Fitting an antibody to a helical surface of an Arf GTPase activating protein

A surface that mixes exposed hydrocarbon with charged side chains poses a double problem: a binder must shield the first from water without stranding the second. This site, on an Arf GTPase activating protein from Fungi incertae sedis, sets helical leucine, isoleucine and valine among lysine, arginine and acidic residues. The binder is an antibody Fv.

Target sequence: MSTRFQRTADKSLNQKHAKILKTCLDRLENKYCADCKKKDPRWASWNLGIFVCITCSGTHRSMGTHISRVKSVDLDTWTPEQVENMVLWGNTKANLYWEANLENKRPPER

Starting antibody: VH: QVQLQESGPGLVAPSQSLSITCTVSGFSLTGKQVNWVRQPPGKGLEWLGMIWGDGGAYYNSALKSRLSISKDNSKSQVFLKMNSLHTDDTARYYCARVTFLVSDYWGQGTTVTVSS VL: DIVLTQSPASLSASVGETVTITCRASGNINNALAWYQQKQGKSPQLLVYYADLLEDGVPSRFSGSGSGTQYSLKINSLQPDDFGSYYCQHFYDDDQTFGGGTKLEIK

Structure prediction before any mutation:
């Protein structure tokens, strides 16, 4: 149950989050899907800290939420914690970390 | 209420080491980043470094050979150490909480004077 | 290393006036820029982040704008409480440097 103030605050927060996520996507490291390198990814695995294309996001969904938790940058609502994780990671840092952890290494989709 | 408070030695001799403690309350250091910033008297702000939630730290490239930032999550404390002090290191030293890579809450600062 | 150049270094203005402070980056920082206010004898306070997002509790007469290498902070209808120093900071890469500051004084 939400009040008018809560709904207005949620809309304002969502607009701020959208700006922050757009700024992340404008960074060179995030211009290409973390998995297949397709240009201009619009999806994210927010627990892995990577931006991925729609095709690779479907593959991530099939892995289960204990491995990857995907959201659309454009269509989904993000919590501040989820947005901050994308700010702190990004495709380069996340891929280096996950590749270094051999038991958890995700195979490339292509 | 989010609060940060710096505690330092006040006066330190040149060539010695500086240690400052930032004690935080109103938030958990687990998963949060903290910036260190200094301000020489009458001058602007200078970024020193940031410690990440996992304990790793990034440093101002011009100072990094002399800087060490660490923390103790259980004590809610962040530590700044600077070696080989010069009189130019005289400044007010701040710690600040980081959200989305920006400093949203600042301590009141502690003044350190480097003088013989 | 990215260098931020603020202008003007100092500015005198009257209550009720509108002022603009600029911050120029030596390379593209893609809106990874914040503005801070520091009143004399006080700690800095966040005003604007990601170039144009206003921090909660900051009056709407403050606004940020810009892109690429050129950024501005605008203050409409100056109030007595607005006088002090203003700093931009980038967080585009590992070095999160500040601009040199702009001192805003009452005329």

All structures are computed, and each change in binding reflects how a model rates the variant's predicted interface, not a measurement. Numbering runs sequentially along each chain rather than following an antibody scheme.

At the outset, heavy-chain Phe100 lies among target Ile20, Pro80, Val83 and Glu84. Heavy-chain Leu101 meets target Val87, heavy-chain Gln33 and Trp52 rest against target Leu88, and heavy-chain Lys32 pairs with target Glu84. The light chain covers target Lys16, Lys19, Ile20 and Thr23. Each round makes one or more swaps in the best design so far, called the parent.

Round 1. The binder bearing heavy-chain W52F+D54G is predicted to stick to the target better than the parent. The smaller ring keeps its contact with target Leu88, and position 54 has no steady partner before or after. Light-chain Tyr92 gains contact with target Arg27, while light-chain Asn31 leaves target Lys19. This round cannot divide the credit, and both swaps carry forward.

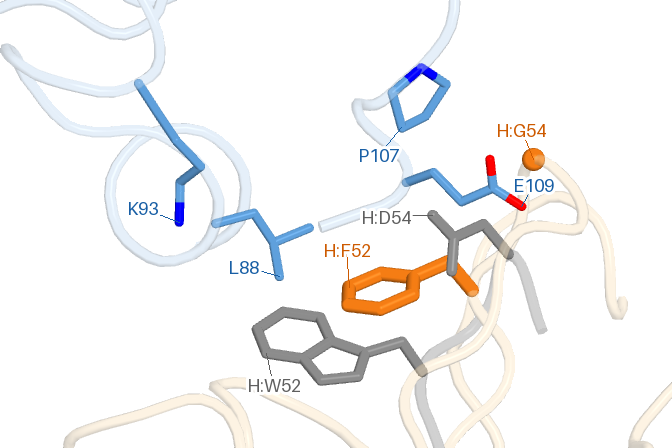
Heavy-chain W52F+D54G, with old side chains in gray, new ones in orange, and target Leu88, Lys93, Pro107 and Glu109 in blue. Here and below, any dashes link polar atoms that lie close in one sampled model; the text goes by what most predictions agree on, which may be fewer bonds.

Round 2. Heavy-chain L101W + light-chain N30K, compared with the parent, produces far looser predicted binding. Leu101 had covered target Val87 and Leu88, while Asn30 had hydrogen-bonded to the backbone of target Thr23 and touched target Asp26. The variant cannot be placed reliably. Tryptophan may be too bulky, or lysine unwelcome near target Arg27, and the parent stands.

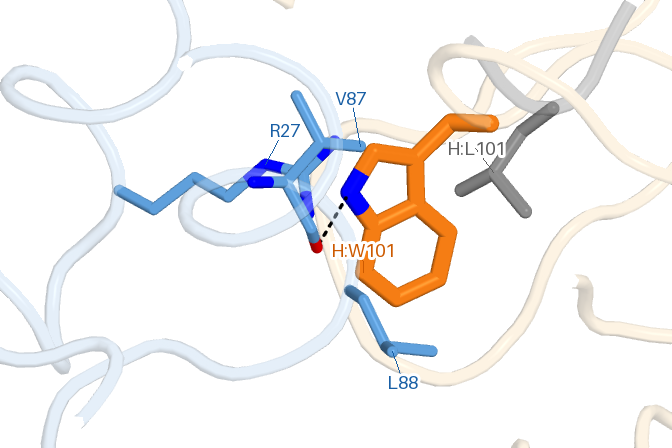
Heavy-chain L101W beside target Arg27, Val87 and Leu88.

Round 3. For this binder, heavy-chain F100Y + light-chain Y50T+L53W greatly hinders modelled binding. Each replaced residue touches target Ile20 in the parent, so the swaps rework a nonpolar cluster from several sides at once. No dependable complex emerges to single one out, and none is kept.

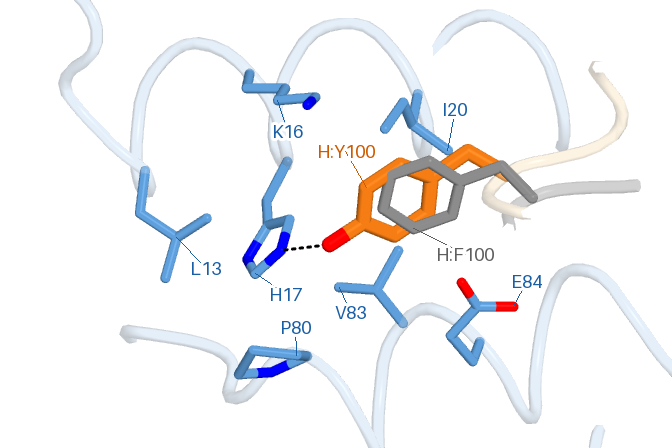
Heavy-chain F100Y among target residues including His17, Ile20, Val83 and Glu84.

Round 4. Light-chain Y50N+L54E+Y92A makes predicted binding much weaker. It removes the Tyr50 ring from target Ile20 and Thr23 and the Tyr92 ring from target Arg27; Leu54 had bonded to target Lys16 through its backbone. The new arrangement is uncertain, but lost aromatic surface is a plausible cause. The parent stays.

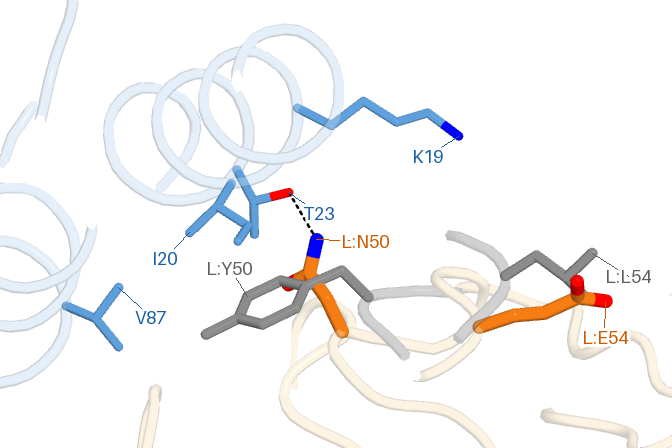
Light-chain Y50N+L54E with target Lys19, Ile20, Thr23 and Val87.

Round 5. The binder bearing heavy-chain V98Y is expected to hold the target far less well than the parent. Valine only grazes target Glu84, yet the variant has no trustworthy binding geometry and is dropped. Direct contacts do not explain this; perhaps the large ring disturbs the loop carrying heavy-chain Phe100 and Leu101.

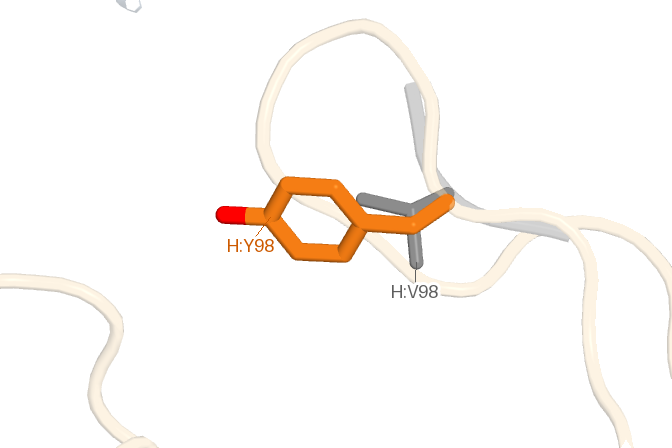
Heavy-chain V98Y laid onto the parent's pose, with no target residue near enough to draw.

Round 6. Heavy-chain G56R produces computed binding about equivalent to the parent's. Neither glycine nor arginine engages the target steadily, so the added charge presumably stays in water. Light-chain Tyr92 loses its packing against target Arg27 at no evident cost. The swap is not adopted.

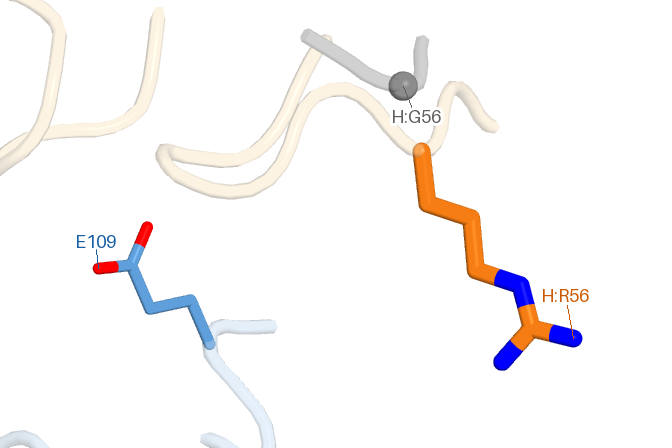
Heavy-chain G56R near target Glu109.

Round 7. Heavy-chain F100H severely hinders predicted binding. Phenylalanine had filled the hollow lined by target Ile20, Pro80, Val83 and Glu84, whereas histidine leaves the antibody's placement unresolved. Its smaller, more polar ring probably suits those hydrocarbon walls poorly. Phenylalanine is retained.

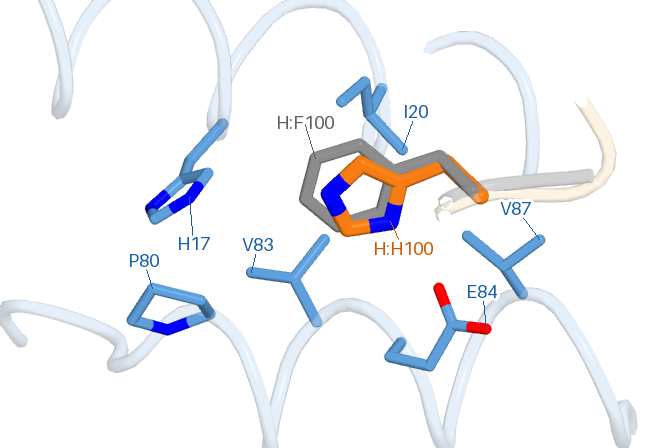
Heavy-chain F100H with target His17, Ile20, Pro80, Val83, Glu84 and Val87.

Round 8. Heavy-chain Q33F+F100S + light-chain D52R makes modelled binding far weaker. In the parent, Gln33 meets target Leu88, Phe100 fills its hollow, and Asp52 lies just within reach of target Lys19. No reliable complex results. Serine may leave a cavity and arginine may repel the lysine, but the effects are inseparable, and all are discarded.

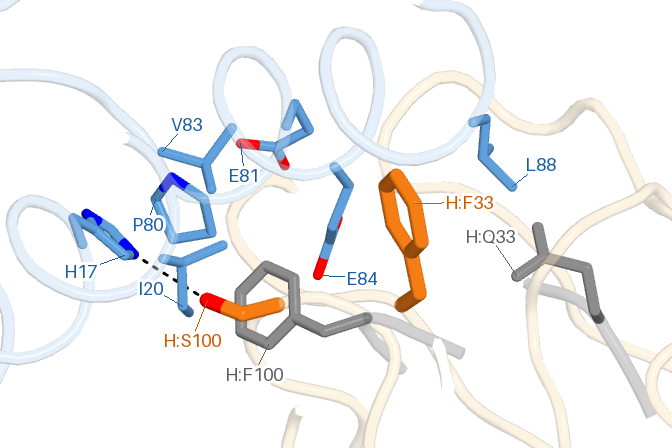
Heavy-chain Q33F+F100S with target residues including Ile20, Val83, Glu84 and Leu88.

Round 9. The binder bearing heavy-chain G54D is predicted to stick much worse than the parent. Neither residue has a steady partner, and the only loss is light-chain Tyr92's packing against target Arg27, which also disappears harmlessly in round 6. Contacts therefore do not explain the drop. Aspartate may restrict the loop or repel nearby target Glu109. Glycine stays, and this reversal suggests that it matters to the gain in round 1.

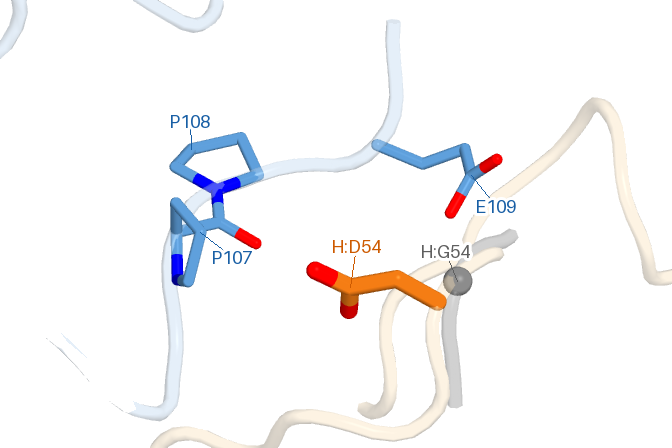
Heavy-chain G54D near target Pro107, Pro108 and Glu109.

Round 10. Light-chain N31E, set against the parent, produces tighter predicted binding. Asparagine had only brushed target Thr23; glutamate, longer and negatively charged, forms a salt bridge with target Lys19. Light-chain Tyr50 gains a backbone hydrogen bond to that lysine, and the backbones of heavy-chain Gly54 and Gly55 bond to that of target Glu109. The charge pair may help seat the whole antibody, and Glu31 joins the parent.

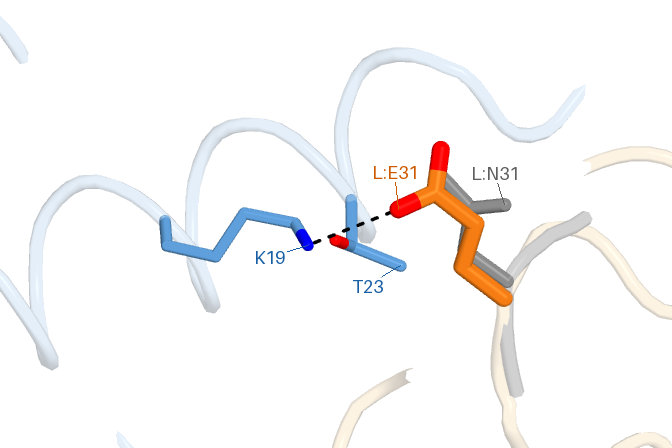
Light-chain N31E beside target Lys19 and Thr23.

Round 11. In this new parent, heavy-chain G54D hinders computed binding. The backbone bonds from heavy-chain positions 54 and 55 to target Glu109 vanish, as does the packing of heavy-chain Tyr58 against target Arg110. As in round 9, a flexible, uncharged residue seems better suited to approaching this acidic residue, and glycine remains.

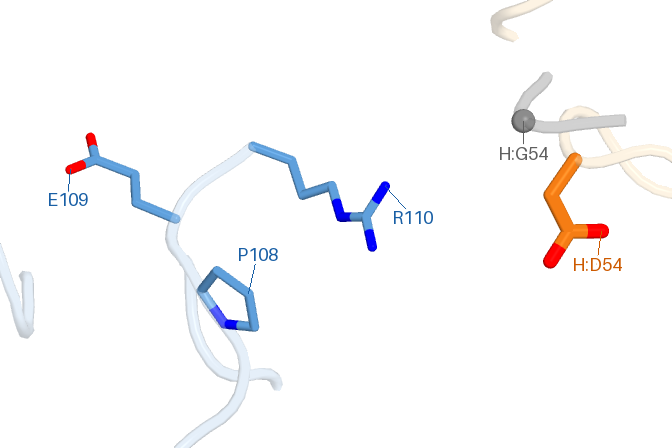
Heavy-chain G54D with target Pro108, Glu109 and Arg110.

Round 12. Heavy-chain G54D+F100Y + light-chain D94Y makes predicted binding weaker. Tyr100 gains a hydrogen bond to target His17 but leaves target Pro80, and Tyr94 loses aspartate's faint touch on target Lys93. Contacts with target Glu109 and Arg110 again fall away. The set is rejected, but since G54D alone is unfavorable, it says little about either tyrosine.

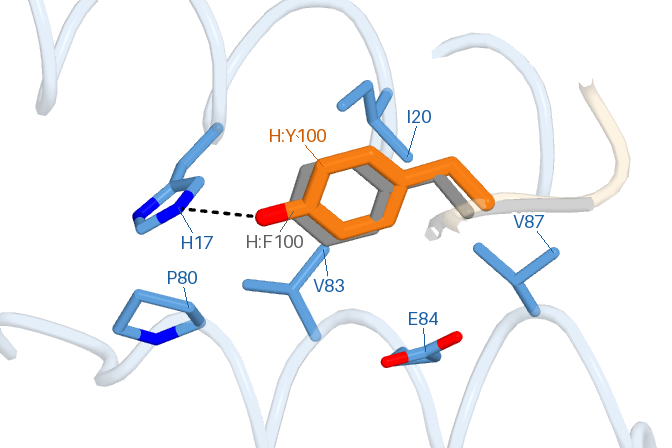
Heavy-chain F100Y with target His17, Ile20, Pro80, Val83, Glu84 and Val87.

Round 13. The binder bearing heavy-chain F52E + light-chain N30D is expected to stick worse than the parent. Position 52 trades ring contacts with target Leu88 and Arg110 for a salt bridge to target Lys93, and its neighbors lose hydrogen bonds to target Glu109 and Arg110. Position 30 remains marginal. The new charge pair apparently cannot repay these losses, and neither swap is kept.

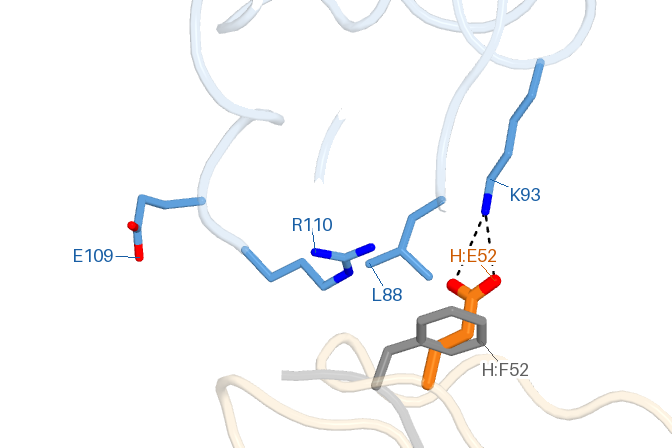
Heavy-chain F52E among target Leu88, Lys93, Glu109 and Arg110.

Round 14. Light-chain L53S produces far looser modelled binding than the parent shows. Leucine had lain across target Lys16, Lys19 and Ile20; with serine, no convincing complex forms. Lysine offers a long hydrocarbon stem beneath its charge, and serine is probably too short and polar to cover such a surface. Leucine stays.

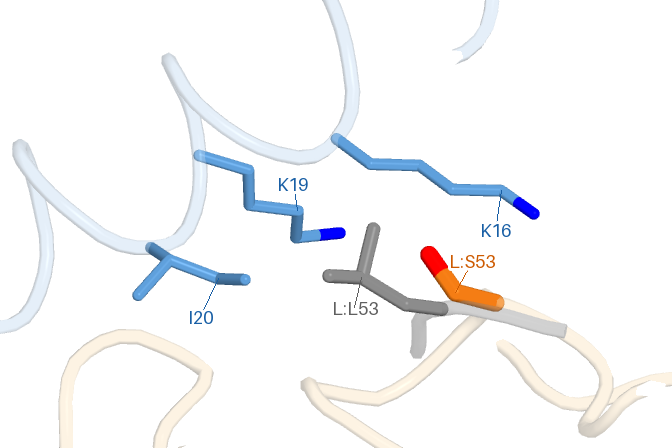
Light-chain L53S facing target Lys16, Lys19 and Ile20.

Round 15. For this binder, heavy-chain V98D + light-chain E31M+L53F strongly hinders predicted binding. The swaps put an acid where valine skimmed target Glu84, remove Glu31's charge pairing with target Lys19, and replace the leucine over target Ile20 with a rigid ring. Any could contribute, and the bound geometry is too uncertain to decide. The parent is unchanged.

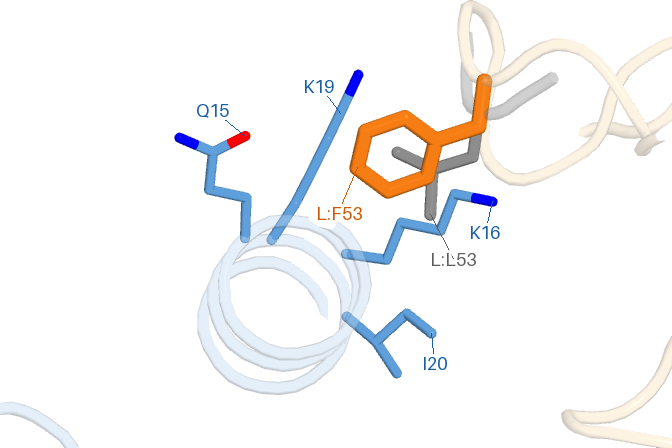
Light-chain L53F with target Gln15, Lys16, Lys19 and Ile20.

Round 16. Light-chain N30I makes computed binding stronger. Asparagine in this parent only skims target Thr23, Asp26 and Arg27, whereas isoleucine settles against the latter two, probably using their carbon-rich portions. Elsewhere, heavy-chain Gly53 gains a backbone bond with target Arg110, while heavy-chain Gly55 loses its bond to target Glu109 and heavy-chain Tyr58 its packing against Arg110. Ile30 carries forward.

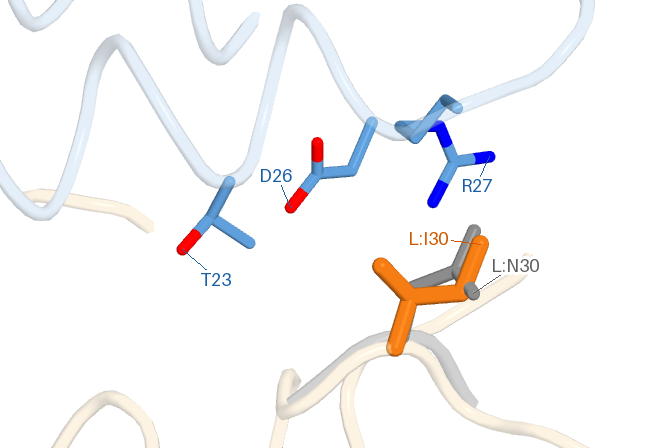
Light-chain N30I beside target Thr23, Asp26 and Arg27.

Round 17. The binder bearing heavy-chain F52Y+F100Y + light-chain A32Y is predicted to stick better than the parent. Tyr52 keeps contact with target Leu88 and Arg110 and adds a hydrogen bond to the arginine. Tyr100 gives up target Pro80 but touches and hydrogen-bonds to target His17. Tyr32 reaches target Thr23 and Arg27, where alanine had no steady contact. Heavy-chain Tyr58 loses a bond to target Lys93. Each tyrosine plausibly helps, though none is tested alone, and all enter the parent.

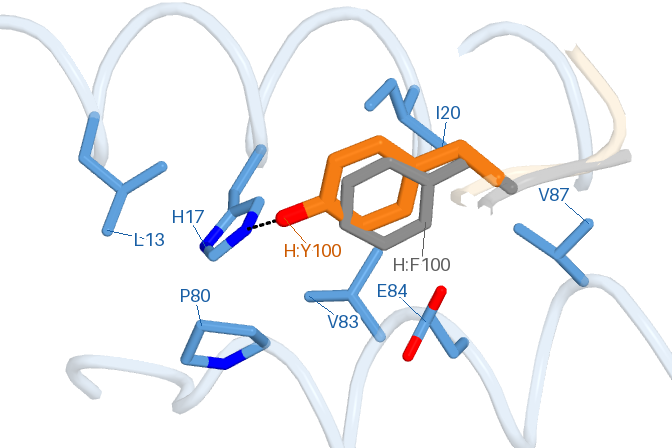
Heavy-chain F100Y among target residues including His17, Ile20, Val83 and Glu84.

Round 18. Heavy-chain Q33Y+G54Y+L101E, compared with the parent, produces looser predicted binding. Tyr33 preserves contact with target Leu88, but Glu101 loses that leucine and keeps only target Val87. Position 54 forfeits its backbone bond to target Arg110, and heavy-chain Tyr52 also lets go of it. Charge against hydrocarbon and bulk in place of glycine are both likely liabilities. The swaps are dropped.

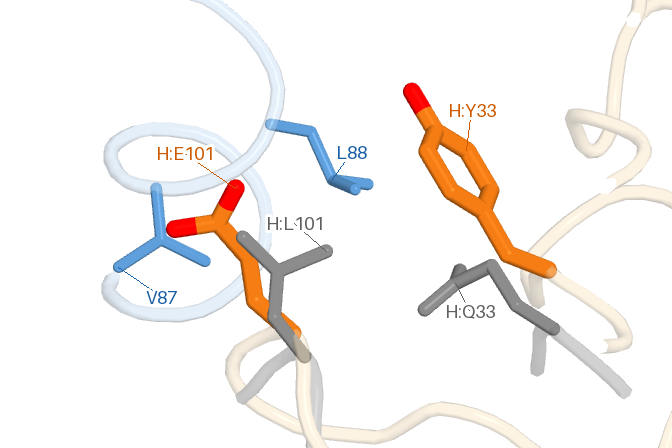
Heavy-chain Q33Y+L101E facing target Val87 and Leu88.

The best design is that of round 17, with a confidently modelled interface and far better predicted binding than the start. It carries heavy-chain W52Y+D54G+F100Y and light-chain N30I+N31E+A32Y.

Final antibody: VH: QVQLQESGPGLVAPSQSLSITCTVSGFSLTGKQVNWVRQPPGKGLEWLGMIYGGGGAYYNSALKSRLSISKDNSKSQVFLKMNSLHTDDTARYYCARVTYLVSDYWGQGTTVTVSS VL: DIVLTQSPASLSASVGETVTITCRASGNIIEYLAWYQQKQGKSPQLLVYYADLLEDGVPSRFSGSGSGTQYSLKINSLQPDDFGSYYCQHFYDDDQTFGGGTKLEIK

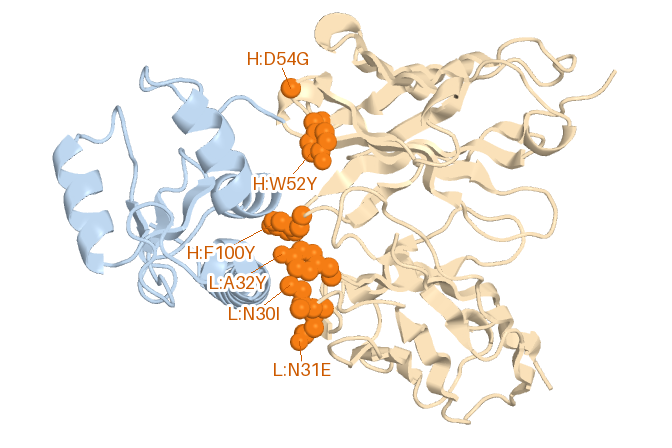
The whole final complex, with the target in pale blue, the binder in pale orange, and side chains that differ from the start as orange spheres.

For this target, the predictions favor a nonpolar center with polar partners around it. Heavy-chain position 100 suits phenylalanine or tyrosine against target Ile20, Val83 and Glu84, with tyrosine also bonding to target His17. Leucine suits heavy-chain position 101, over target Val87 and Leu88, and light-chain position 53, across target Lys16, Lys19 and Ile20. Light-chain Tyr50 extends that cover to target Thr23.

At the rim, the favored design matches light-chain Glu31 and Asp52 to target Lys19, light-chain Asp56 to target Lys16, and heavy-chain Lys32 to target Glu84. Charged residues also serve as packing surfaces: light-chain Ile30, Tyr32 and Tyr92 gather around target Arg27. An aromatic ring at heavy-chain position 52 spans target Leu88 and Arg110, while glycine at heavy-chain position 54 allows backbone pairing with the target's Glu109–Arg110 segment.

The clearest things to avoid, each predicted to weaken binding on its own, are heavy-chain Asp54, Tyr98 and His100, and light-chain Ser53. Combined swaps argue more tentatively against shrinking the contacting tyrosines or putting acids at heavy-chain positions 52 and 101. A swap that appears in a losing combination, as heavy-chain F100Y does, can still belong to a favored one.